User: How does a nanobody grip a site where greasy aromatic rings on a helix lie beside loops that mix hydrophobic and charged groups? My target is a bacterial protein containing a methylated-DNA-[protein]-cysteine S-methyltransferase DNA-binding domain.

Target: MPKIDRKFKDMVYYFVFQIPEGRVMTYGQLATLCGYPRAARAVGQIAHFGPIDLPWHRVVNKKGGLAATFSFGGLEGQRKLLEQEGIDIVDNRINNLEEYLWQPINYR

Starting nanobody: QLQLVESGGGLVQAGGSLRLSCTASGSTYHMGWFRQGPGKEREFVAYISWDGDVIYYADSVKGRFTISRDNAKNTLYLQMNSLKSEDTAVYYCAAGERSRRGTRVWGKGTRVTVSS

Backbone model:
């Protein structure tokens, strides 16, 4: 796993800042955009310890699964926040993940 | 609860300059500017971190726009130089609300019209 330095963290923050309400990105998608395509687990650590003003609930795994370690209520906390945004969740996984995936306009 | 109020928009000739301001009703961490042109989706313009050390721009505005902030005044700025007709849009200030787990808060917007 690559070392989590300030540049990597700041790029993750920049992309997460942009995620619209009702949309999500994956840890792997964020890692790829930041230039570290194999570092999805590092993005997970960044999200876990990340600034509270960023929408970390909008970051999910590659199958749309929620995080048991989500800092504010685990699976239920993340589920509640996503459902409030109109995202359909079944068994702690986003139903039809492709419907909700978001890509920044310059990276489409 | 958190409120953002933009100002500084107006009509300007191509090649001209404008400075936008956004005053927040409380302290914020990450802030940015977005814009929405006629018939277009709202698009990212610029981003600044709390300490001002990390700044990103959309490719279309790099070298022409400068984002900055004054945390003592809870104010975000966008200096727009070398304006083009393509910059015509309503410009929105954005921030995450700390008390509501990153709920994005928008200002009402300020209109910028660039005439040729």
């Amino acid at each position: 796993m690559p070392k989590i330095d300030r540049k990597f963290k700041d790029m993750v923050y920049y992309f997460v800042f942009q995620i619209p309400e009702g949309r999500v990105m994956t840890y792997g998608q964020l890692a790829t955009l930041c230039g570290y395509p194999r570092a999805a687990r590092a993005v997970g650590q960044i999200a876990h310890f990340g600034p509270i003003d960023l929408p970390w609930h909008r970051v999910v795994n590659k199958k749309g699964g929620l995080a048991a370690t989500f800092s504010f209520g685990g699976l239920e906390g993340q589920r509640k926040l996503l459902e409030q945004e109109g995202i359909d969740i079944v068994d702690n996984r986003i139903n039809n993940l492709e419907e909700y995936l978001w890509q920044p306009i310059n990276y489409r | 609860q958190l409120q953002l109020v933009e100002s500084g928009g107006g009509l300007v000739q191509a090649g001209g300059s404008l400075r936008l301001s956004c005053t927040a009703s409380g302290s914020t961490y990450h802030m940015g500017w977005f814009r929405q042109g006629p018939g277009k989706e709202r698009e990212f313009v610029a981003y600044i971190s709390w300490d001002g050390d990390v700044i990103y721009y959309a490719d279309s505005v790099k070298g022409r726009f400068t984002i900055s902030r004054d945390n003592a005044k809870n104010t975000l700025y966008l200096q727009m130089n070398s304006l083009k007709s393509e910059d015509t849009a309503v410009y929105y200030c954005a921030a995450g609300e700390r008390s509501r787990r990153g709920t994005r808060v928008w200002g009402k917007g300020t209109r910028v019209t660039v005439s040729s």

Reply: It has to cover nonpolar surface while finding partners for the polar groups it buries. All structures and binding effects here are computed estimates, untested by experiment. Each mutant is compared with the template, the best design so far. Mutations are always in the binder, and numbering runs sequentially along each chain, without an antibody scheme.

User: Does the Y56H mutant lose affinity for the target?

Reply: No, it is predicted to gain affinity and becomes the template. Just past CDR2, tyrosine covers target M11 and Y14, while the smaller histidine keeps only Y14. Meanwhile, binder R100 replaces R101 against target F72. These contacts don't clearly explain the gain.

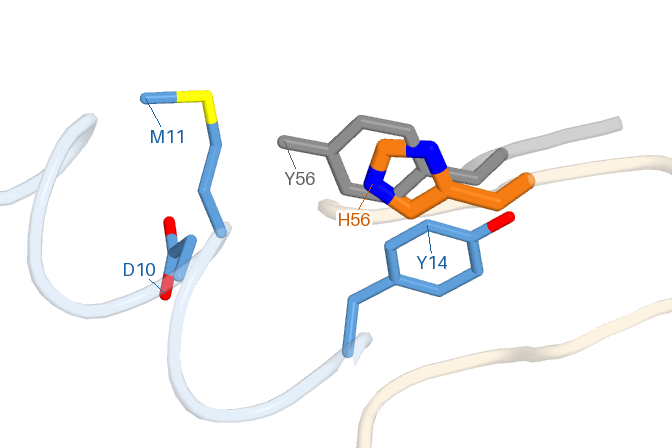
Y56H near target D10, M11 and Y14, with the old side chain gray, the new one orange and target residues blue. The close-ups each come from a single predicted structure, whose polar contacts are dashed; the text counts only contacts that most of the models share.

User: Is binding diminished in the R101V mutant?

Reply: Yes, predicted binding is greatly diminished. This CDR3 arginine only grazes target H57, F72, L81 and Q84. Valine settles against target I52 and F72, but binder R100 loses its hold on F72, so the new contact may come at a neighbour's expense.

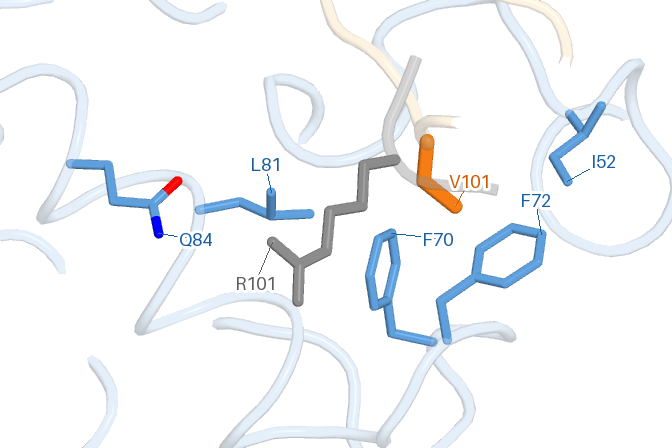
R101V near target I52, F72 and L81.

User: Rate R100W with R104K: helps, hurts, or neutral?

Reply: Hurts badly, by prediction. In the template, R100 lies against target F72, and R104 hydrogen-bonds to the backbone of target F17. The mutant cannot be placed reliably, so its contacts are unknown, and neither mutation can be blamed alone.

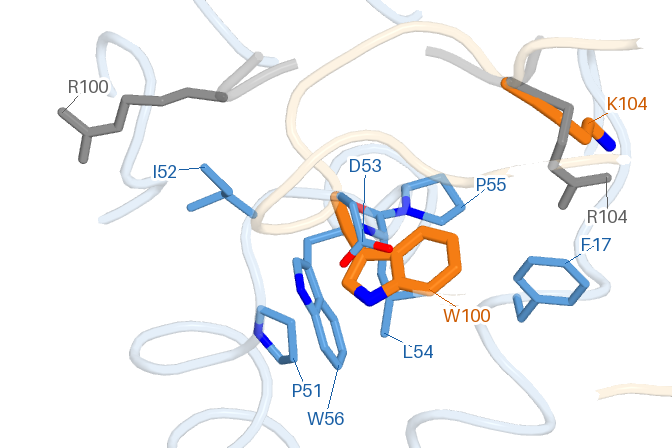
R100W and R104K laid onto the template's pose, near target F17, I52 and P55.

User: How do Y47H and R100T affect recognition of the target?

Reply: Predicted recognition suffers severely. Binder Y47, at the edge of CDR2, rests against the rings of target Y14 and F17, while R100 meets target F72. Both replacements are smaller and might leave gaps, but no dependable complex emerges to show it.

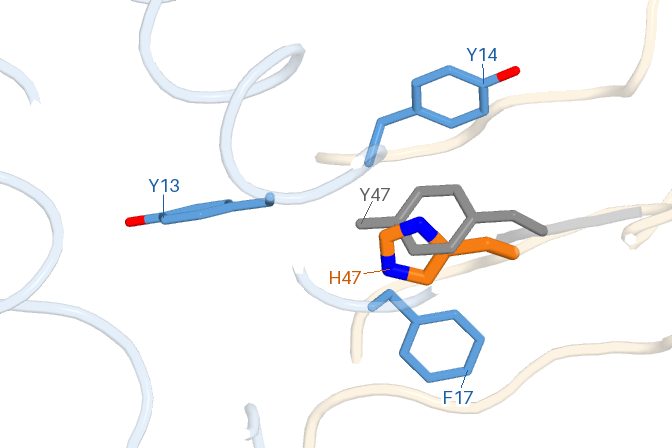
Y47H near target Y13, Y14 and F17.

User: Does pairing Y29G with H30T cost affinity?

Reply: Yes, a large loss is predicted. Both original CDR1 residues contact target D53. H30 hydrogen-bonds to it through backbone and side chain, and also touches target F17, P51 and L54. With both rings removed, and glycine possibly loosening the loop, the binding arrangement becomes uncertain.

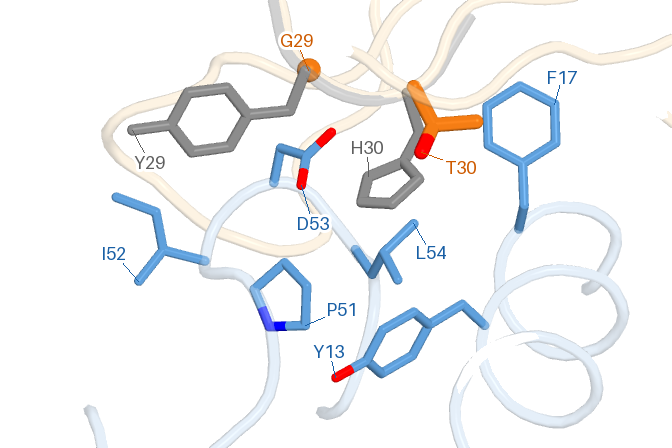
Y29G and H30T laid onto the template's pose, near target F17, P51, D53 and L54.

User: Does Y47W diminish binding?

Reply: Yes, modelled binding falls sharply, and the mutant has no trustworthy placement. Tryptophan is still aromatic, so the fit against target Y14 and F17 probably depends on tyrosine's particular shape or its hydroxyl.

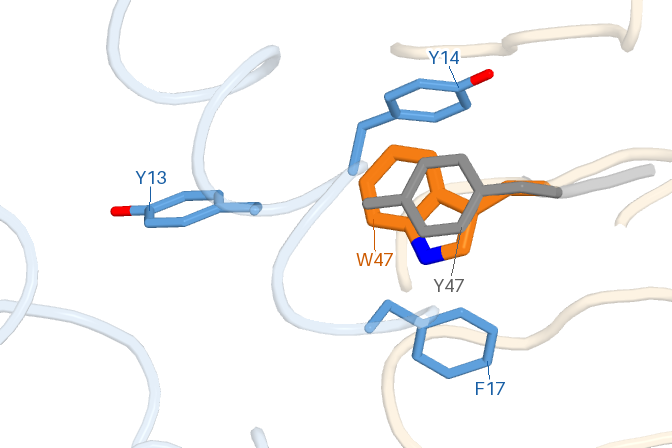
Y47W beside target Y13, Y14 and F17.

User: Does A94P with S99M help, hurt, or make no difference?

Reply: It hurts predicted binding. At the base of CDR3, proline skims target F17 much as alanine does, while methionine loses serine's faint contact with target I52. Binder R101 takes over target F72 from R100 and also meets I52, suggesting a loop rearrangement that either mutation could cause.

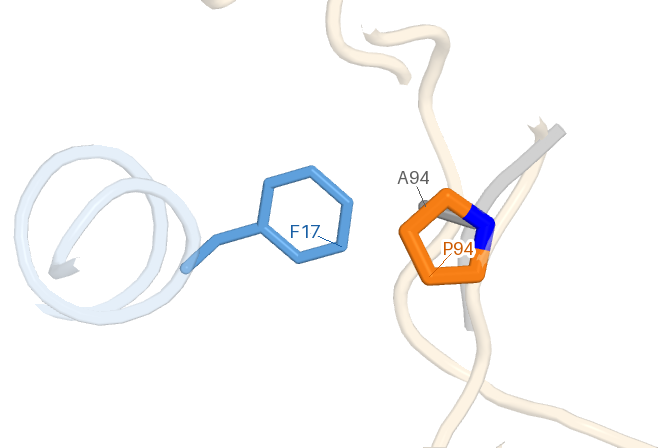
A94P beside target F17.

User: What does H30F do to recognition?

Reply: Recognition is expected to suffer greatly, and the bound arrangement is unresolved. Phenylalanine offers a ring for target F17, P51 and L54, but lacks histidine's nitrogens. Losing the side-chain hydrogen bond to target D53 is a plausible cause.

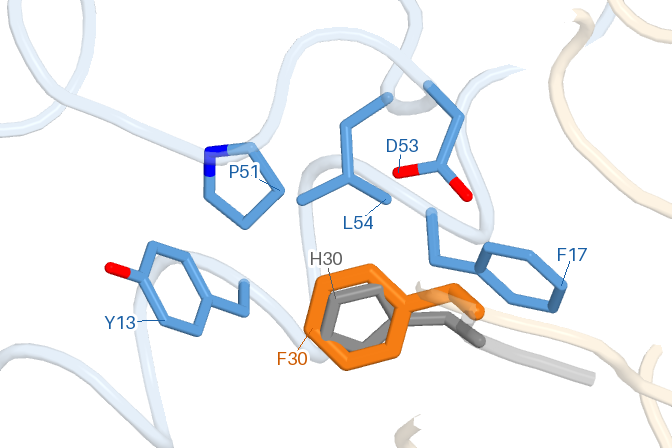
H30F among target F17, P51, D53 and L54.

User: Is affinity lost with Y47R and R100Q?

Reply: Yes, computed affinity drops steeply, with no reliable complex. A flexible cation replaces the ring against target Y14 and F17, and a shorter, neutral side chain replaces the arginine against target F72. Either could be costly.

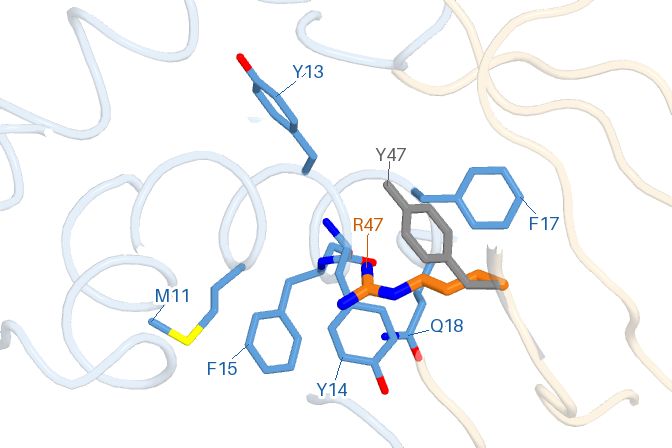
Y47R laid onto the template's pose, near target Y14, F17 and Q18.

User: Is binding weaker with G32V and A94M?

Reply: Yes, it is predicted to be far weaker. Both original residues are tiny and lie just within reach of target F17. Added bulk may crowd that ring or the nanobody's own side chains, though the mutant's placement is too uncertain to tell.

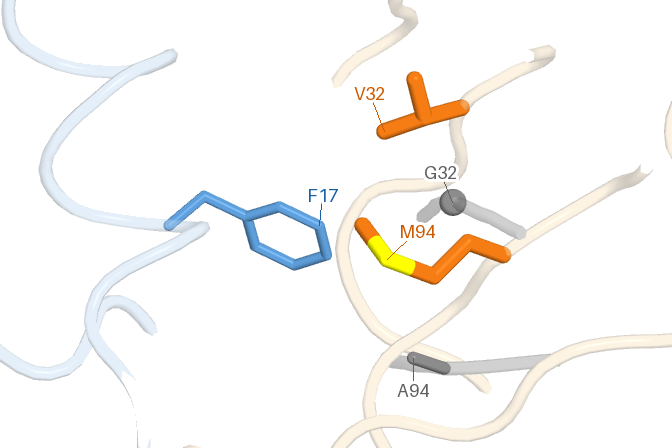
G32V and A94M near target F17.

User: How would you rate H30I?

Reply: It hurts predicted binding severely, leaving no convincing docked structure. Isoleucine is greasy enough for target P51 and L54, but it is branched where histidine is flat, and its side chain cannot hydrogen-bond to target D53. Hydrophobicity alone seems insufficient here.

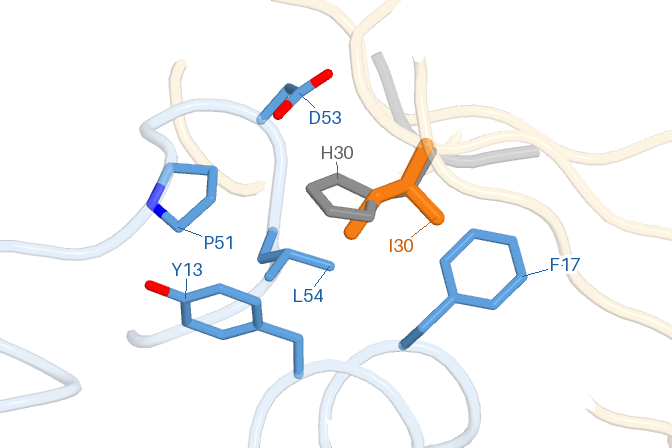
H30I among target F17, P51, D53 and L54.

User: How does recognition respond to W50S with H56Y?

Reply: Predicted recognition improves, and this becomes the template. The restored tyrosine covers target M11 as well as Y14, while position 50 in CDR2 makes no lasting target contact before or after. Binder D59 gains contact with target N106, and binder D51 loses its salt bridge to target R6. Since this mutant differs from the start only by W50S, serine appears beneficial, perhaps indirectly.

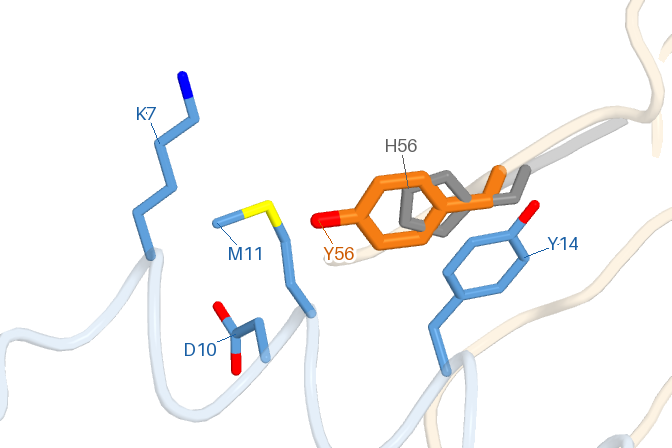
H56Y near target D10, M11 and Y14.

User: Does a mutant carrying T28R and R101V lose affinity?

Reply: No, it gains predicted affinity, and both mutations join the template. Valine keeps arginine's contact with target F72 but gives up L81, and neither residue at 28 steadily touches the target. Binder H30 also loses contact with target F17, and binder G102 its backbone hydrogen bond to target I52. The contacts don't explain the gain. Given R101V's earlier result, T28R or the changed template may make the difference.

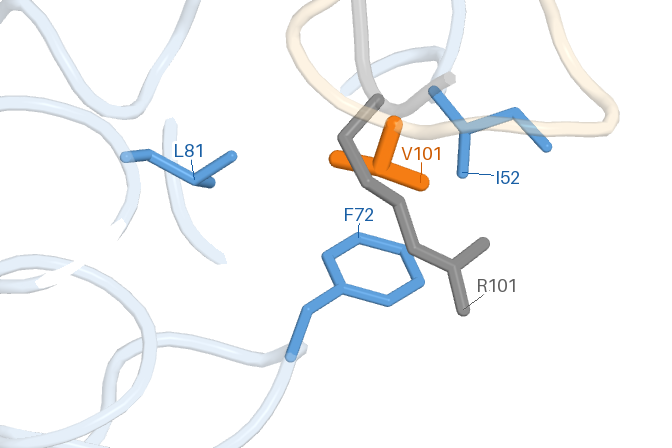
R101V beside target I52, F72 and L81.

User: Is binding diminished by V101R with R104M?

Reply: Yes, modelled binding is diminished. Arginine at 101 regains target L81, and binder R98 meets target D53. Methionine still lies against target F17 but cannot donate R104's hydrogen bond to its backbone. That loss may matter, although the two mutations aren't separated.

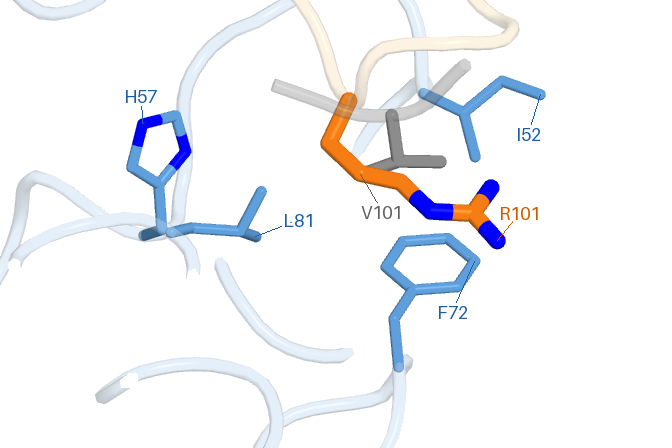
V101R near target I52, H57, F72 and L81.

User: Rate H30S with V101F: helpful, harmful, or neutral?

Reply: Very harmful in the prediction, which settles on no clear complex. Serine is probably too short to span target P51, D53 and L54 as histidine does. Phenylalanine adds bulk where valine meets target F72, but its own effect is unknown.

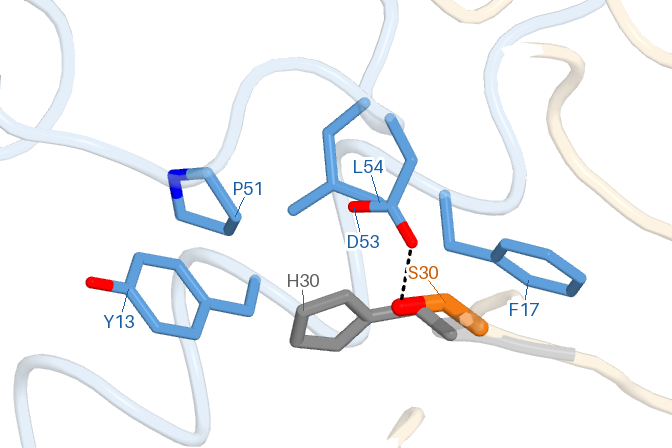
H30S near target P51, D53 and L54.

User: What happens to recognition with H30I and V101W?

Reply: Modelled recognition suffers greatly, and the binder shifts. Isoleucine touches target Y13, F17 and L54, without histidine's hydrogen bonds to D53. Tryptophan covers target F72 and L81 and makes a backbone hydrogen bond to H57. However, binder Y29 leaves target D53, and binder R104 loses its bond to target F17. The new contacts apparently cannot make up for the old.

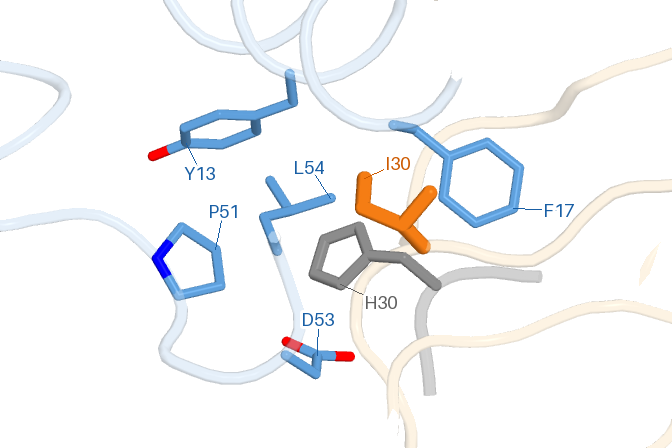
H30I near target Y13, F17, D53 and L54.

User: Do Y47Q and Y56F together lower affinity?

Reply: Yes, expected affinity is much lower, and the binder's position is uncertain. Both tyrosines contact target Y14, and Y47 also meets target F17. Position 56 loses only a hydroxyl while 47 loses its ring, making Y47Q the likelier cause, though unproven.

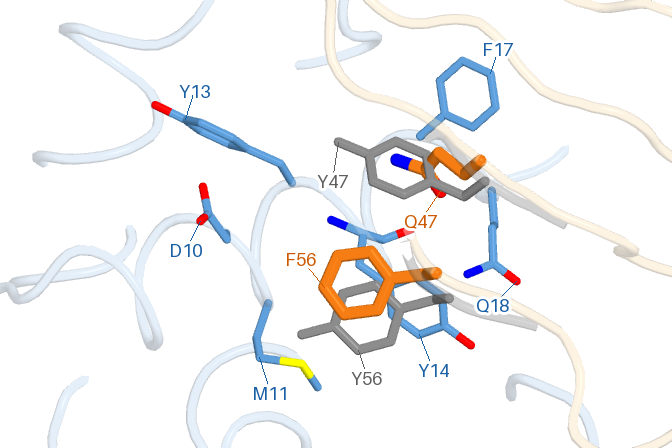
Y47Q and Y56F near target M11, Y14 and F17.

User: Is binding reduced in the mutant with R98N and R104K?

Reply: Yes, predicted binding is greatly reduced. Asparagine keeps the contact with target I52, and lysine keeps both the packing and the hydrogen bond at target F17. Yet the binder shifts, and lysine's charge sits near target R58. Repulsion may contribute, but R104 has that same neighbour in earlier templates, so the explanation is incomplete.

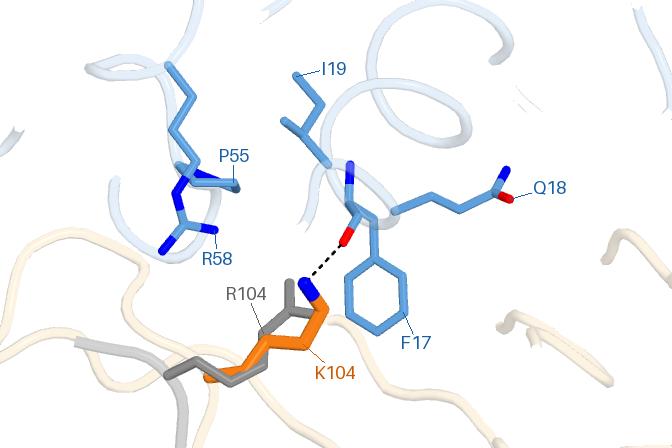
R104K near target F17, I19 and R58.

User: Does Y29H help, hurt, or leave things unchanged?

Reply: It hurts predicted binding badly. Tyrosine rests against target D53, whereas histidine hardly reaches it. Binder H30 regains target F17, apparently without compensating. The larger ring may help seat CDR1 against the target loop.

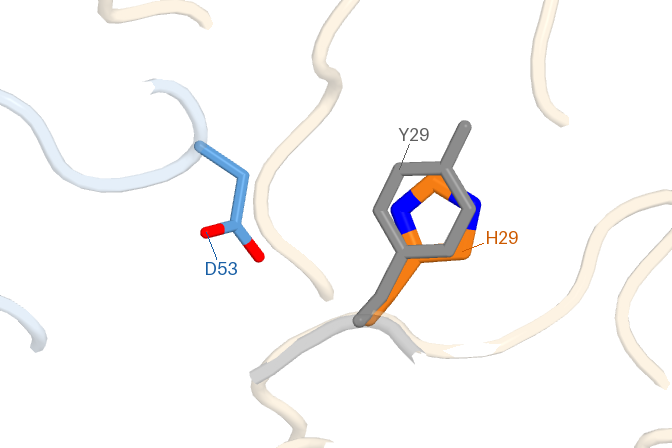
Y29H beside target D53.

User: Which design comes out best overall?

Reply: The template carrying T28R, W50S and R101V. It is predicted to bind far better than the start, and its interface is modelled with confidence.

Its sequence is: QLQLVESGGGLVQAGGSLRLSCTASGSRYHMGWFRQGPGKEREFVAYISSDGDVIYYADSVKGRFTISRDNAKNTLYLQMNSLKSEDTAVYYCAAGERSRVGTRVWGKGTRVTVSS

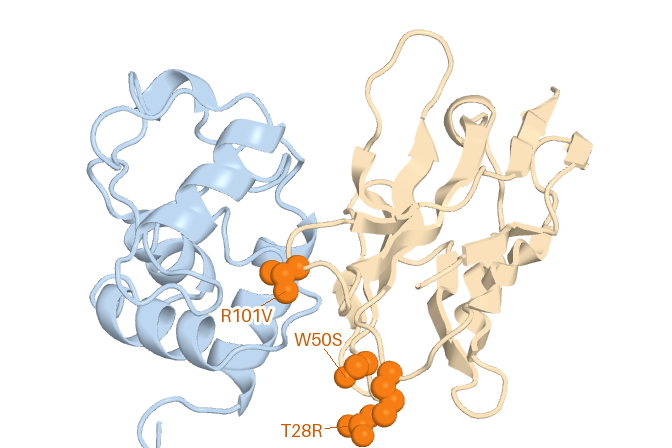
The final complex, with the target pale blue, the binder pale orange and side chains that differ from the start as orange spheres.

User: What does this target want from a binder?

Reply: The predictions favor aromatic rings against the target helix, with binder F34, F44, Y47 and Y56 covering target Y14, F17 and Q18. Every mutant replacing Y47 fares much worse, even with tryptophan. At the loop around target D53, they favor tyrosine at binder position 29 and histidine at 30, which combines packing with hydrogen bonding.

In CDR3, arginine appears preferred at 104, where it touches target F17 and bonds to its backbone, though its replacements only come paired with other mutations. Binder R98 and V101 cover target I52 and F72 respectively, with valine favored only alongside R28, S50 and Y56. Binder D53 adds a salt bridge to target R6 but, like F34 and F44, is never varied.

The predictions argue against purely hydrophobic replacements for binder H30, a smaller ring at 29, and enlarging 32 and 94 together. They also favor watching positions without steady target contact, such as 50, and judging each mutation in the context of its template.